# Editing a minibinder against a thiamine-binding protein domain

The target is a thiamine-binding protein domain-containing protein from Cytophagales, and the binder is a helical miniprotein of 87 residues.

Target sequence: MEIINLGIQIVPKSKTQESYSLVDKAIEVIQDSGVKFEVTPFETVMEGPQEQLMAIAMEAQNAVFNAGAEEVLIYYRIHIRKDSNVTIDEKTDKYRNK

Starting binder: SERAKIEGIIERRLGRFTDYLRQQPDGNGEAEAEDVEAIAAIGDLDERIAALQAEKDKADDLLVRYYYLRLIQLAEELKAAEEAERQ

A model of the two together, with the target as the first chain:
């Protein structure tokens, strides 16, 4: 199973809960998953086997609803190569090592 | 300690998994949650991993399969941490 990058952005809607606290619940799920991830101002990017990342995304969505969201708008971005892995580092390393 | 960190993560993951099972609309969720709790209490890590793998192999639900996979990964990390402490 090839390693992919999967970006997820959750935009929750609730009459009773603040949006950032709901997003924090999704990030907690991702933190507890053990996969490599990076939080950005727009999305969280995960790195791992596609089937595993899809399951983590489902758990994150469930966590947001369980925390009080009444609806969510979710954006997924997926980067897959047919016969090789995709990594976060290949995109970002040259910009981090100053 | 490294073992204590891993055991804490296992407890959180077990809680999320059993909550998910108990929320399922069919009548099997409580029994499945109790089975998972019993498996997670197996002291011998090789025996625990084998039991977790057997349940994962039977599961069709994507999230259930992931919940078992994560517990397997953590049990393997715990086993490695225990081996490191014997040195």
């Amino acid at each position: 199973m090839e390693i992919i990058n999967l970006g997820i952005q959750i935009v929750p809607k609730s009459k009773t809960q603040e949006s950032y606290s709901l997003v924090d619940k999704a990030i907690e799920v991702i933190q507890d998953s053990g996969v490599k991830f990076e939080v950005t101002p727009f999305e969280t990017v995960m790195e791992g086997p596609q089937e595993q990342l899809m399951a983590i995304a489902m758990e994150a969505q469930n966590a947001v609803f369980n925390a009080g969201a009444e609806e969510v708008l979710i954006y997924y971005r997926i980067h897959i190569r047919k016969d090789s892995n995709v990594t976060i580092d290949e995109k970002t390393d040259k910009y981090r090592n100053k | 300690s490294e073992r204590a960190k891993i055991e804490g993560i296992i407890e959180r993951r077990l809680g999320r998994f059993t909550d998910y099972l108990r929320q399922q609309p069919d009548g099997n969720g409580e029994a499945e949650a109790e089975d998972v709790e019993a498996i997670a209490a197996i002291g011998d890590l090789d025996e625990r991993i084998a039991a977790l793998q057997a349940e994962k192999d039977k599961a069709d639900d994507l999230l259930v399969r992931y919940y078992y996979l994560r517990l397997i990964q953590l049990a393997e990390e715990l086993k490695a941490a225990e081996e490191a402490e014997r040195q």

The site is mostly helical. One stretch of the target offers Glu28, Val29, Asp32 and Ser33. Another runs from Glu51 to Asn66, with nonpolar Met54, Ala55, Ile56 and Met58 lying between Gln52 and Glu59. The binder meets this surface with its first and fourth helices.

Every structure and binding effect here is a computational prediction, and none has been measured. Edits are always to the binder, and each mutant is compared with the template, the best design so far.

## Along the fourth helix and its neighbour

If the binder carries lysine in place of Glu76, a fourth-helix residue with no steady target contact, does its predicted binding get stronger? No, it stays about the same, and the template stands. The lysine finds no lasting partner either, so reversing this charge seems to matter little.

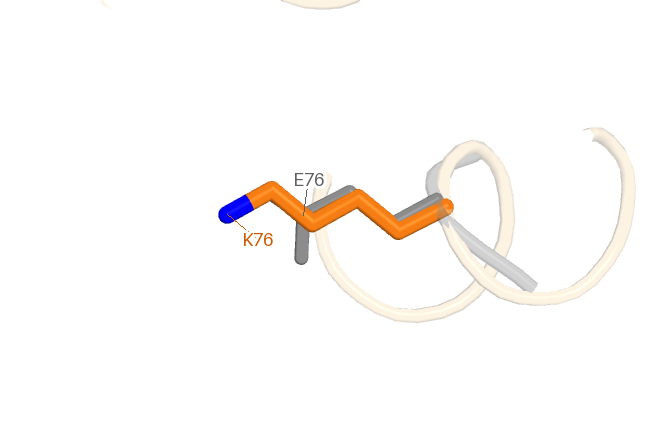
Lysine in place of Glu76, with no target residue near enough to draw; close-ups show the old side chain in gray, the new one in orange and target residues in blue. Only one of the repeated predictions is pictured each time, with dashes for its possible hydrogen bonds; the text counts only contacts that most of the models share.

Arg12, on the first helix, forms a salt bridge with the target's Asp32. On the fourth, Tyr66 rests against the target's Gln52, Ala55 and Ile56, while Arg70 hydrogen-bonds to the backbone of Asp32 and Ser33. Is a mutant with proline in place of Arg12, phenylalanine in place of Tyr66 and glutamine in place of Arg70 a better binder? No, it is predicted to bind far worse, with no reliable placement on the target. Two positive charges and a hydroxyl disappear, and proline may distort the helix, but their effects cannot be separated.

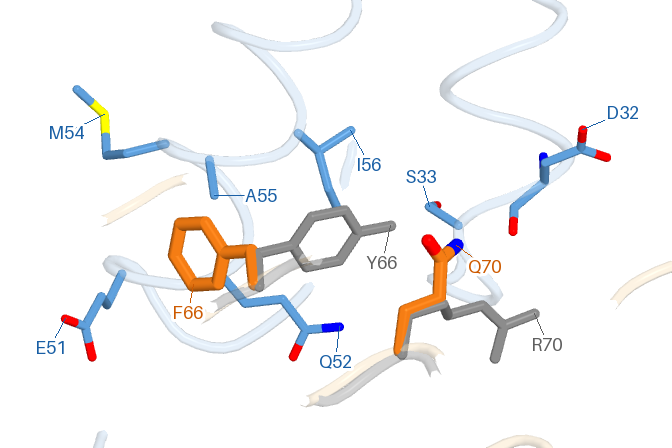
Phenylalanine at 66 and glutamine at 70, overlaid on the template's pose near the target's Asp32, Ser33, Gln52, Ala55 and Ile56.

Gln73, further along the fourth helix, only grazes the target's Ser33 and Gln52. Is it true that arginine in place of Gln73, with glutamine in place of Tyr66 and serine in place of Arg70, weakens binding? Yes, the predicted loss is large, and the binder's position becomes uncertain. The new arginine apparently cannot compensate for losing both the ring and the long side chain that reaches the target's backbone.

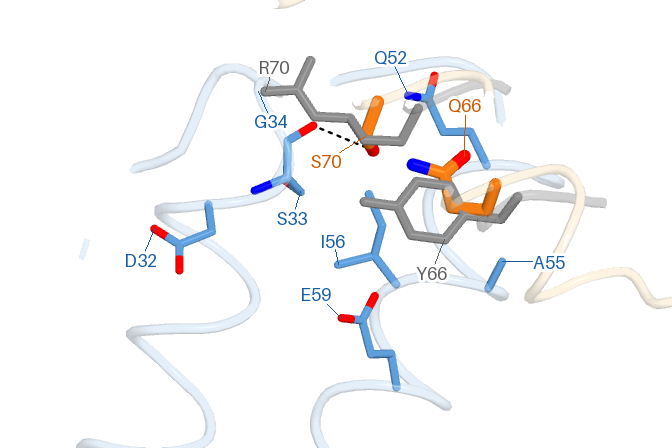
Glutamine at 66 and serine at 70, with the target's Asp32, Ser33, Gln52, Ala55 and Ile56.

Tyr20, on the first helix, brushes the target's Asn62, and Leu63, on the fourth, lies against its Ala55 and Glu59. Do glutamate in place of Tyr20, isoleucine in place of Leu63 and lysine in place of the salt-bridging Arg12 make the binder less effective? Yes, far less by prediction, and no trustworthy complex emerges. Glutamate brings negative charge toward an acidic surface, isoleucine branches closer to the backbone, and lysine offers fewer hydrogen bonds than arginine. Any of these could contribute.

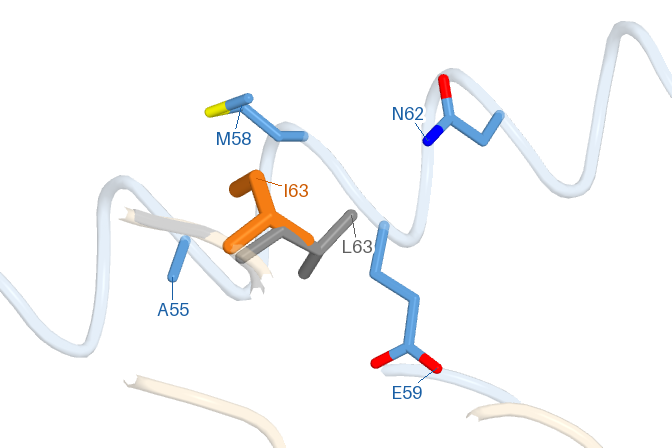
Isoleucine in place of Leu63, overlaid on the template's pose beside the target's Ala55, Met58, Glu59 and Asn62.

Two more fourth-helix leucines meet the target: Leu62 covers its Glu51, Met54, Ala55 and Met58, and Leu69 leans on its Gln52. With valine in place of Leu62, phenylalanine in place of Leu63 and glycine in place of Leu69, does the binder fall behind the template? It does, with much weaker predicted binding and no settled pose. Shrinking one leucine and enlarging the next probably spoils the fit, and glycine may loosen the helix.

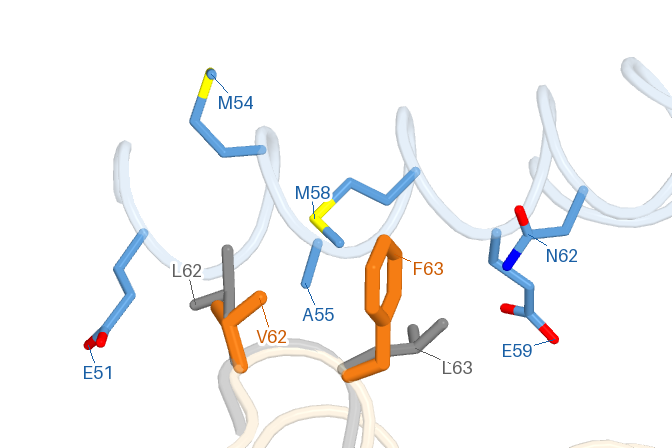
Valine at 62 and phenylalanine at 63, overlaid on the template's pose near the target's Glu51, Met54, Ala55, Met58 and Glu59.

Tyr66, Leu69 and Gln73 all border the target's Gln52. If the binder carries histidine in place of Tyr66 and asparagine in place of both Leu69 and Gln73, does it bind more strongly? No, it is expected to weaken sharply, and it cannot be docked with confidence. These smaller, polar side chains probably cover the target's helix less well.

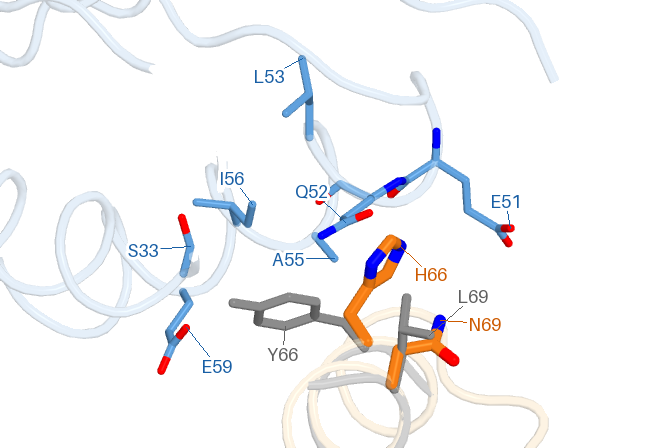
Histidine at 66 and asparagine at 69, overlaid on the template's pose near the target's Gln52, Ala55 and Ile56.

## The first helix and the outer surface

Glu11 on the first helix, Asp61 in a loop and Glu82 on the fourth helix have no steady contact with the target. Is a mutant with glutamine in place of Glu11, glutamate in place of Asp61 and isoleucine in place of Glu82 a better binder? Yes, it is predicted to bind better, and it becomes the template. The new residues make no steady contact either, so contacts do not explain the gain. Shedding two negative charges might suit an acidic site, though the charge reversal at 76 made little difference.

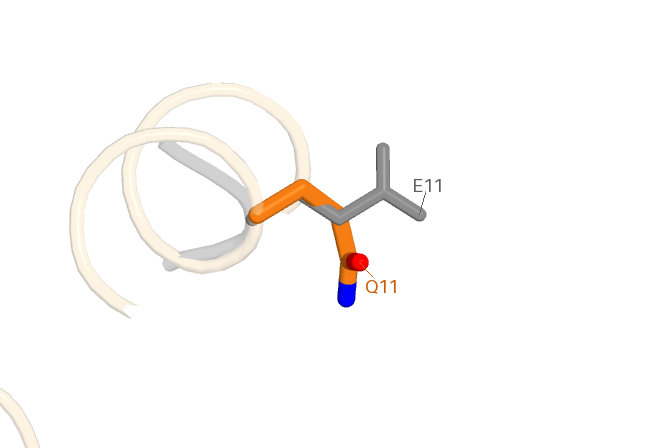
Glutamine in place of Glu11, with no target residue near enough to draw.

Arg13, on the first helix, presses on the target's Asp32 and forms a salt bridge with its Glu59, whereas Lys5 and Glu76 have no steady partner. Is it true that serine in place of Arg13, arginine in place of Lys5 and glutamine in place of Glu76 weaken binding? No, predicted binding strengthens, and all three edits pass into the template.

Ser13 only skims Asp32, and the other two remain out of steady contact. Nearby, the binder's Ile9, Arg12 and Arg16 gain packing against the target's Asp32, Glu28 and Val29, respectively. Some packing is lost, between Arg12 and Asp32, Leu62 and Met54, and Leu63 and Glu59. The first helix may settle better without Arg13, though no single edit can take the credit.

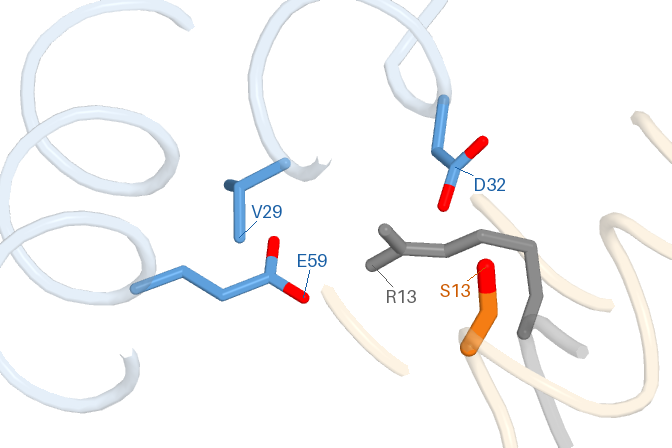
Serine in place of Arg13, with the target's Val29, Asp32 and Glu59.

## The middle of the fourth helix

Arg70 still lies against the target's Ser33 and hydrogen-bonds to the backbone there and at Asp32. Does glutamate in place of Arg70 make the binder less effective? Yes, this edit alone causes a large predicted loss and leaves no dependable pose. Glutamate cannot donate hydrogen bonds to backbone carbonyls, and its charge probably clashes with Asp32.

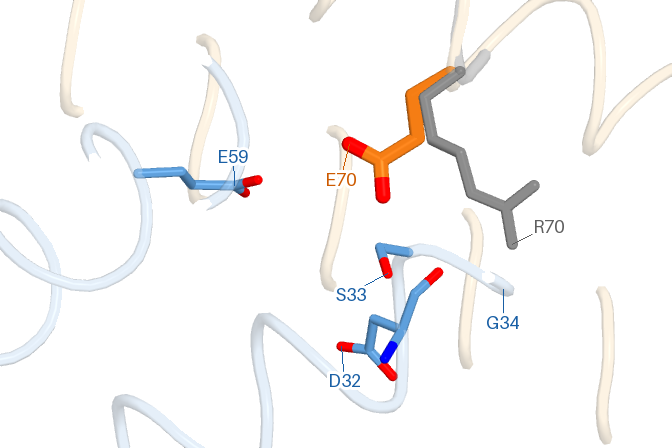
Glutamate in place of Arg70, overlaid on the template's pose near the target's Asp32, Ser33, Gly34 and Glu59.

Leu63 now sits against the target's Ala55 and Met58. With alanine in place of Leu63, does the binder fall behind the template? It does, by a wide predicted margin, and its placement is unresolved. Alanine suits a helix, so the likelier problem is the gap left by removing most of a nonpolar side chain.

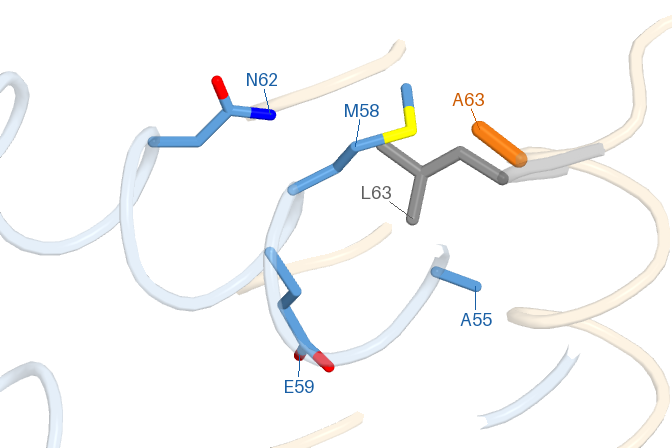
Alanine in place of Leu63, overlaid on the template's pose beside the target's Ala55, Met58, Glu59 and Asn62.

Tyr66 still spans the target's Gln52, Ala55 and Ile56. If the binder carries leucine in place of Tyr66, does binding get stronger? No, it is predicted to be far weaker, with no convincing bound arrangement. Being nonpolar is apparently not enough here. Tyrosine's broad ring, its hydroxyl or both may be needed.

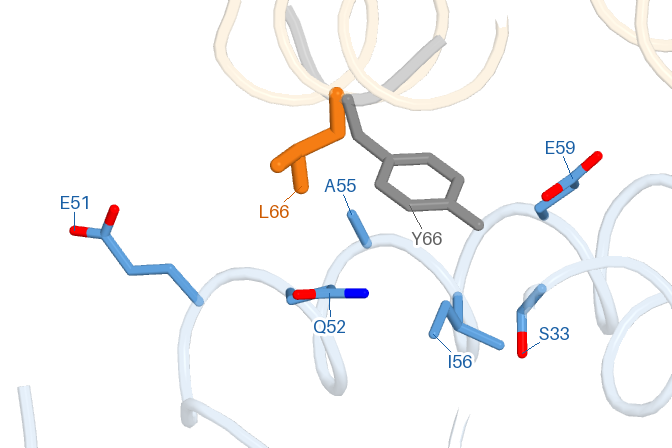
Leucine in place of Tyr66, overlaid on the template's pose near the target's Gln52, Ala55 and Ile56.

## Around the target's Asp32 and Glu59, and farther out

Ser13 lightly touches the target's Asp32, while the binder's Ala38 and Glu55, on its second and third helices, make no steady contact. Is a mutant with arginine in place of both Ser13 and Ala38, and glutamine in place of Glu55, a better binder? No, it is predicted to bind worse, and the template stays.

Arg13 regains its salt bridge with the target's Glu59, and the binder's Tyr67 hydrogen-bonds to that residue too. But Ile9 and Arg16 lose packing against Asp32, and Arg12 against Glu28. The salt bridge may come at its neighbours' expense, although the other two edits, still without steady contacts, could also matter.

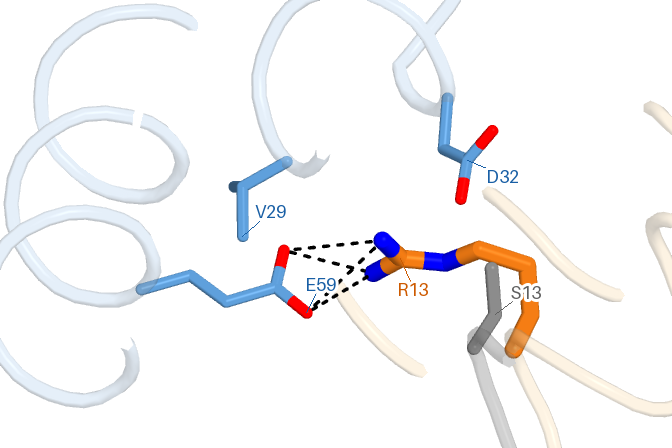
Arginine in place of Ser13, with the target's Val29, Asp32 and Glu59.

The binder's Asn28, on the second helix, has no lasting contact with the target. Is it true that glycine in place of Asn28 weakens binding? No, the prediction barely shifts, and the template is unchanged. Glycine makes no steady contact either, and this spot seems to tolerate its flexibility.

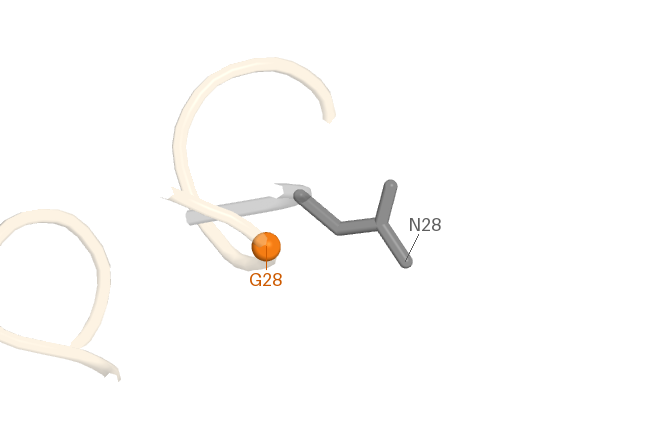
Glycine in place of the binder's Asn28, with no target residue near enough to draw.

Arg12 now touches the target's Glu28 as well as pairing with Asp32, Tyr67 rests on its Glu59, and Arg70 holds the backbone at Asp32 and Ser33. Do lysine in place of Arg12, phenylalanine in place of Tyr67 and tryptophan in place of Arg70 make the binder less effective? Yes, much less in the model, which finds no reliable pose. All three reduce hydrogen-bonding capacity, and tryptophan may also be too bulky, but the blame cannot be divided.

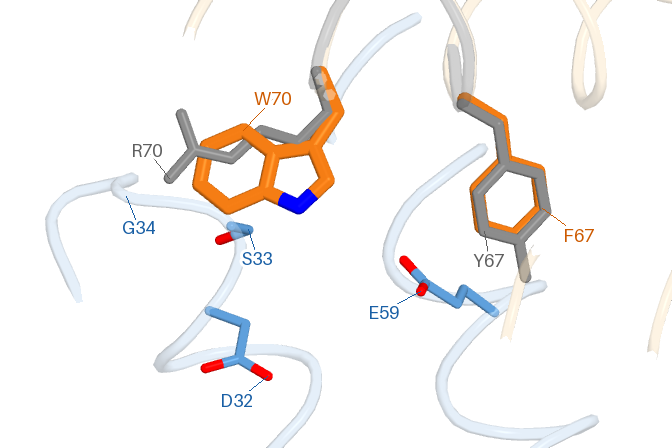
Tryptophan at 70 and phenylalanine at 67, overlaid on the template's pose near the target's Asp32, Ser33, Gly34 and Glu59.

Ser13 still makes only glancing contact with the target's Asp32. With methionine in place of Ser13, does the binder fall behind the template? No, it is predicted to bind better, and this mutant becomes the template.

Met13 lightly touches both Asp32 and Glu59. The binder's Tyr67 gains a hydrogen bond to Glu59, while its Gln23 loses one to the target's Asn66. Methionine may fill space that serine leaves empty without adding another charge between Arg12 and Arg16, though such light contacts make this tentative.

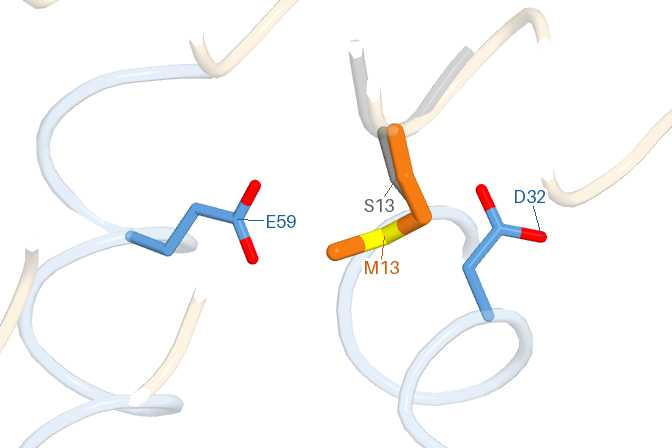
Methionine in place of Ser13, with the target's Asp32 and Glu59.

Tyr20 sits at the rim, just brushing the target's Asn62. If the binder carries arginine in place of Tyr20, does binding get stronger? No, it is predicted to weaken, and the edit is dropped. Arginine makes no steady target contact. So small a lost touch explains little, and the ring may also support the binder's own fold.

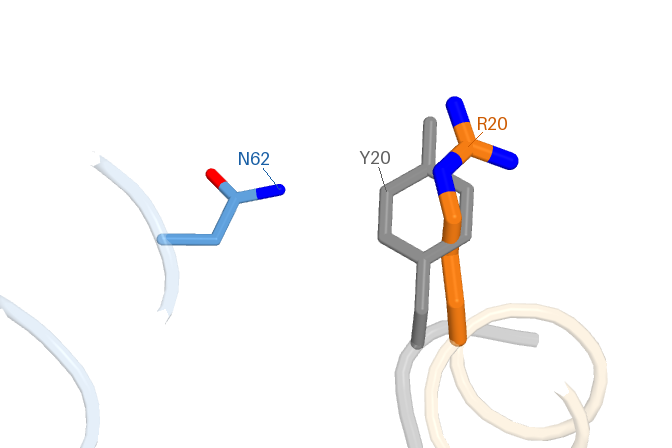
Arginine in place of Tyr20, beside the target's Asn62.

## The whole interface

The best design is the mutant that introduced Met13. It also carries Arg5, Gln11, Glu61, Gln76 and Ile82, has a confidently modelled interface, and is predicted to bind far better than the starting design.

Final binder: SERARIEGIIQRMLGRFTDYLRQQPDGNGEAEAEDVEAIAAIGDLDERIAALQAEKDKADELLVRYYYLRLIQLAQELKAAIEAERQ

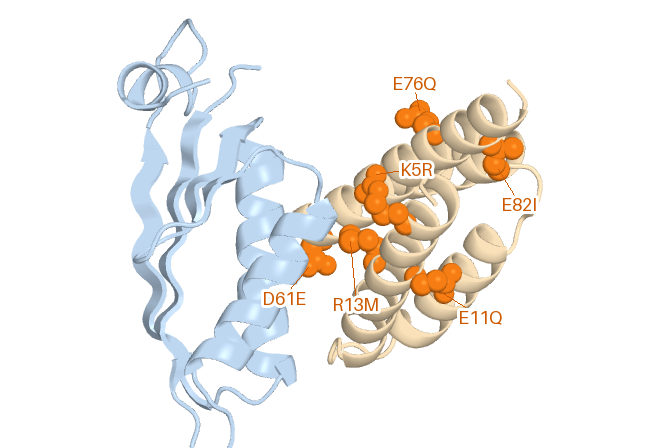
The final complex, with the target in pale blue, the binder in pale orange and side chains that differ from the start as orange spheres.

The predictions favor a binder that covers the target's Ala55 and its neighbours with well-fitted side chains: leucine at 63 and tyrosine at 66, with Leu62 alongside. They also favor hydrogen-bond donors toward the acidic residues and exposed backbone. In the final model, Arg70 holds the backbone at the target's Asp32 and Ser33, and Tyr67 bonds to its Glu59. Arg12 pairs with Asp32, which Ile9 also touches, and Arg16 reaches Glu28, Asp32 and Glu59.

The single-edit evidence is strongest at binder positions 63, 66 and 70. Positions 12, 62 and 67 change only in combinations, and 9 and 16 are never edited. At 13 the predictions prefer uncharged methionine, even though arginine there can form a salt bridge. They argue against shrinking Leu63, trading away Tyr66, placing an acid at 70 or swapping Tyr20 for arginine.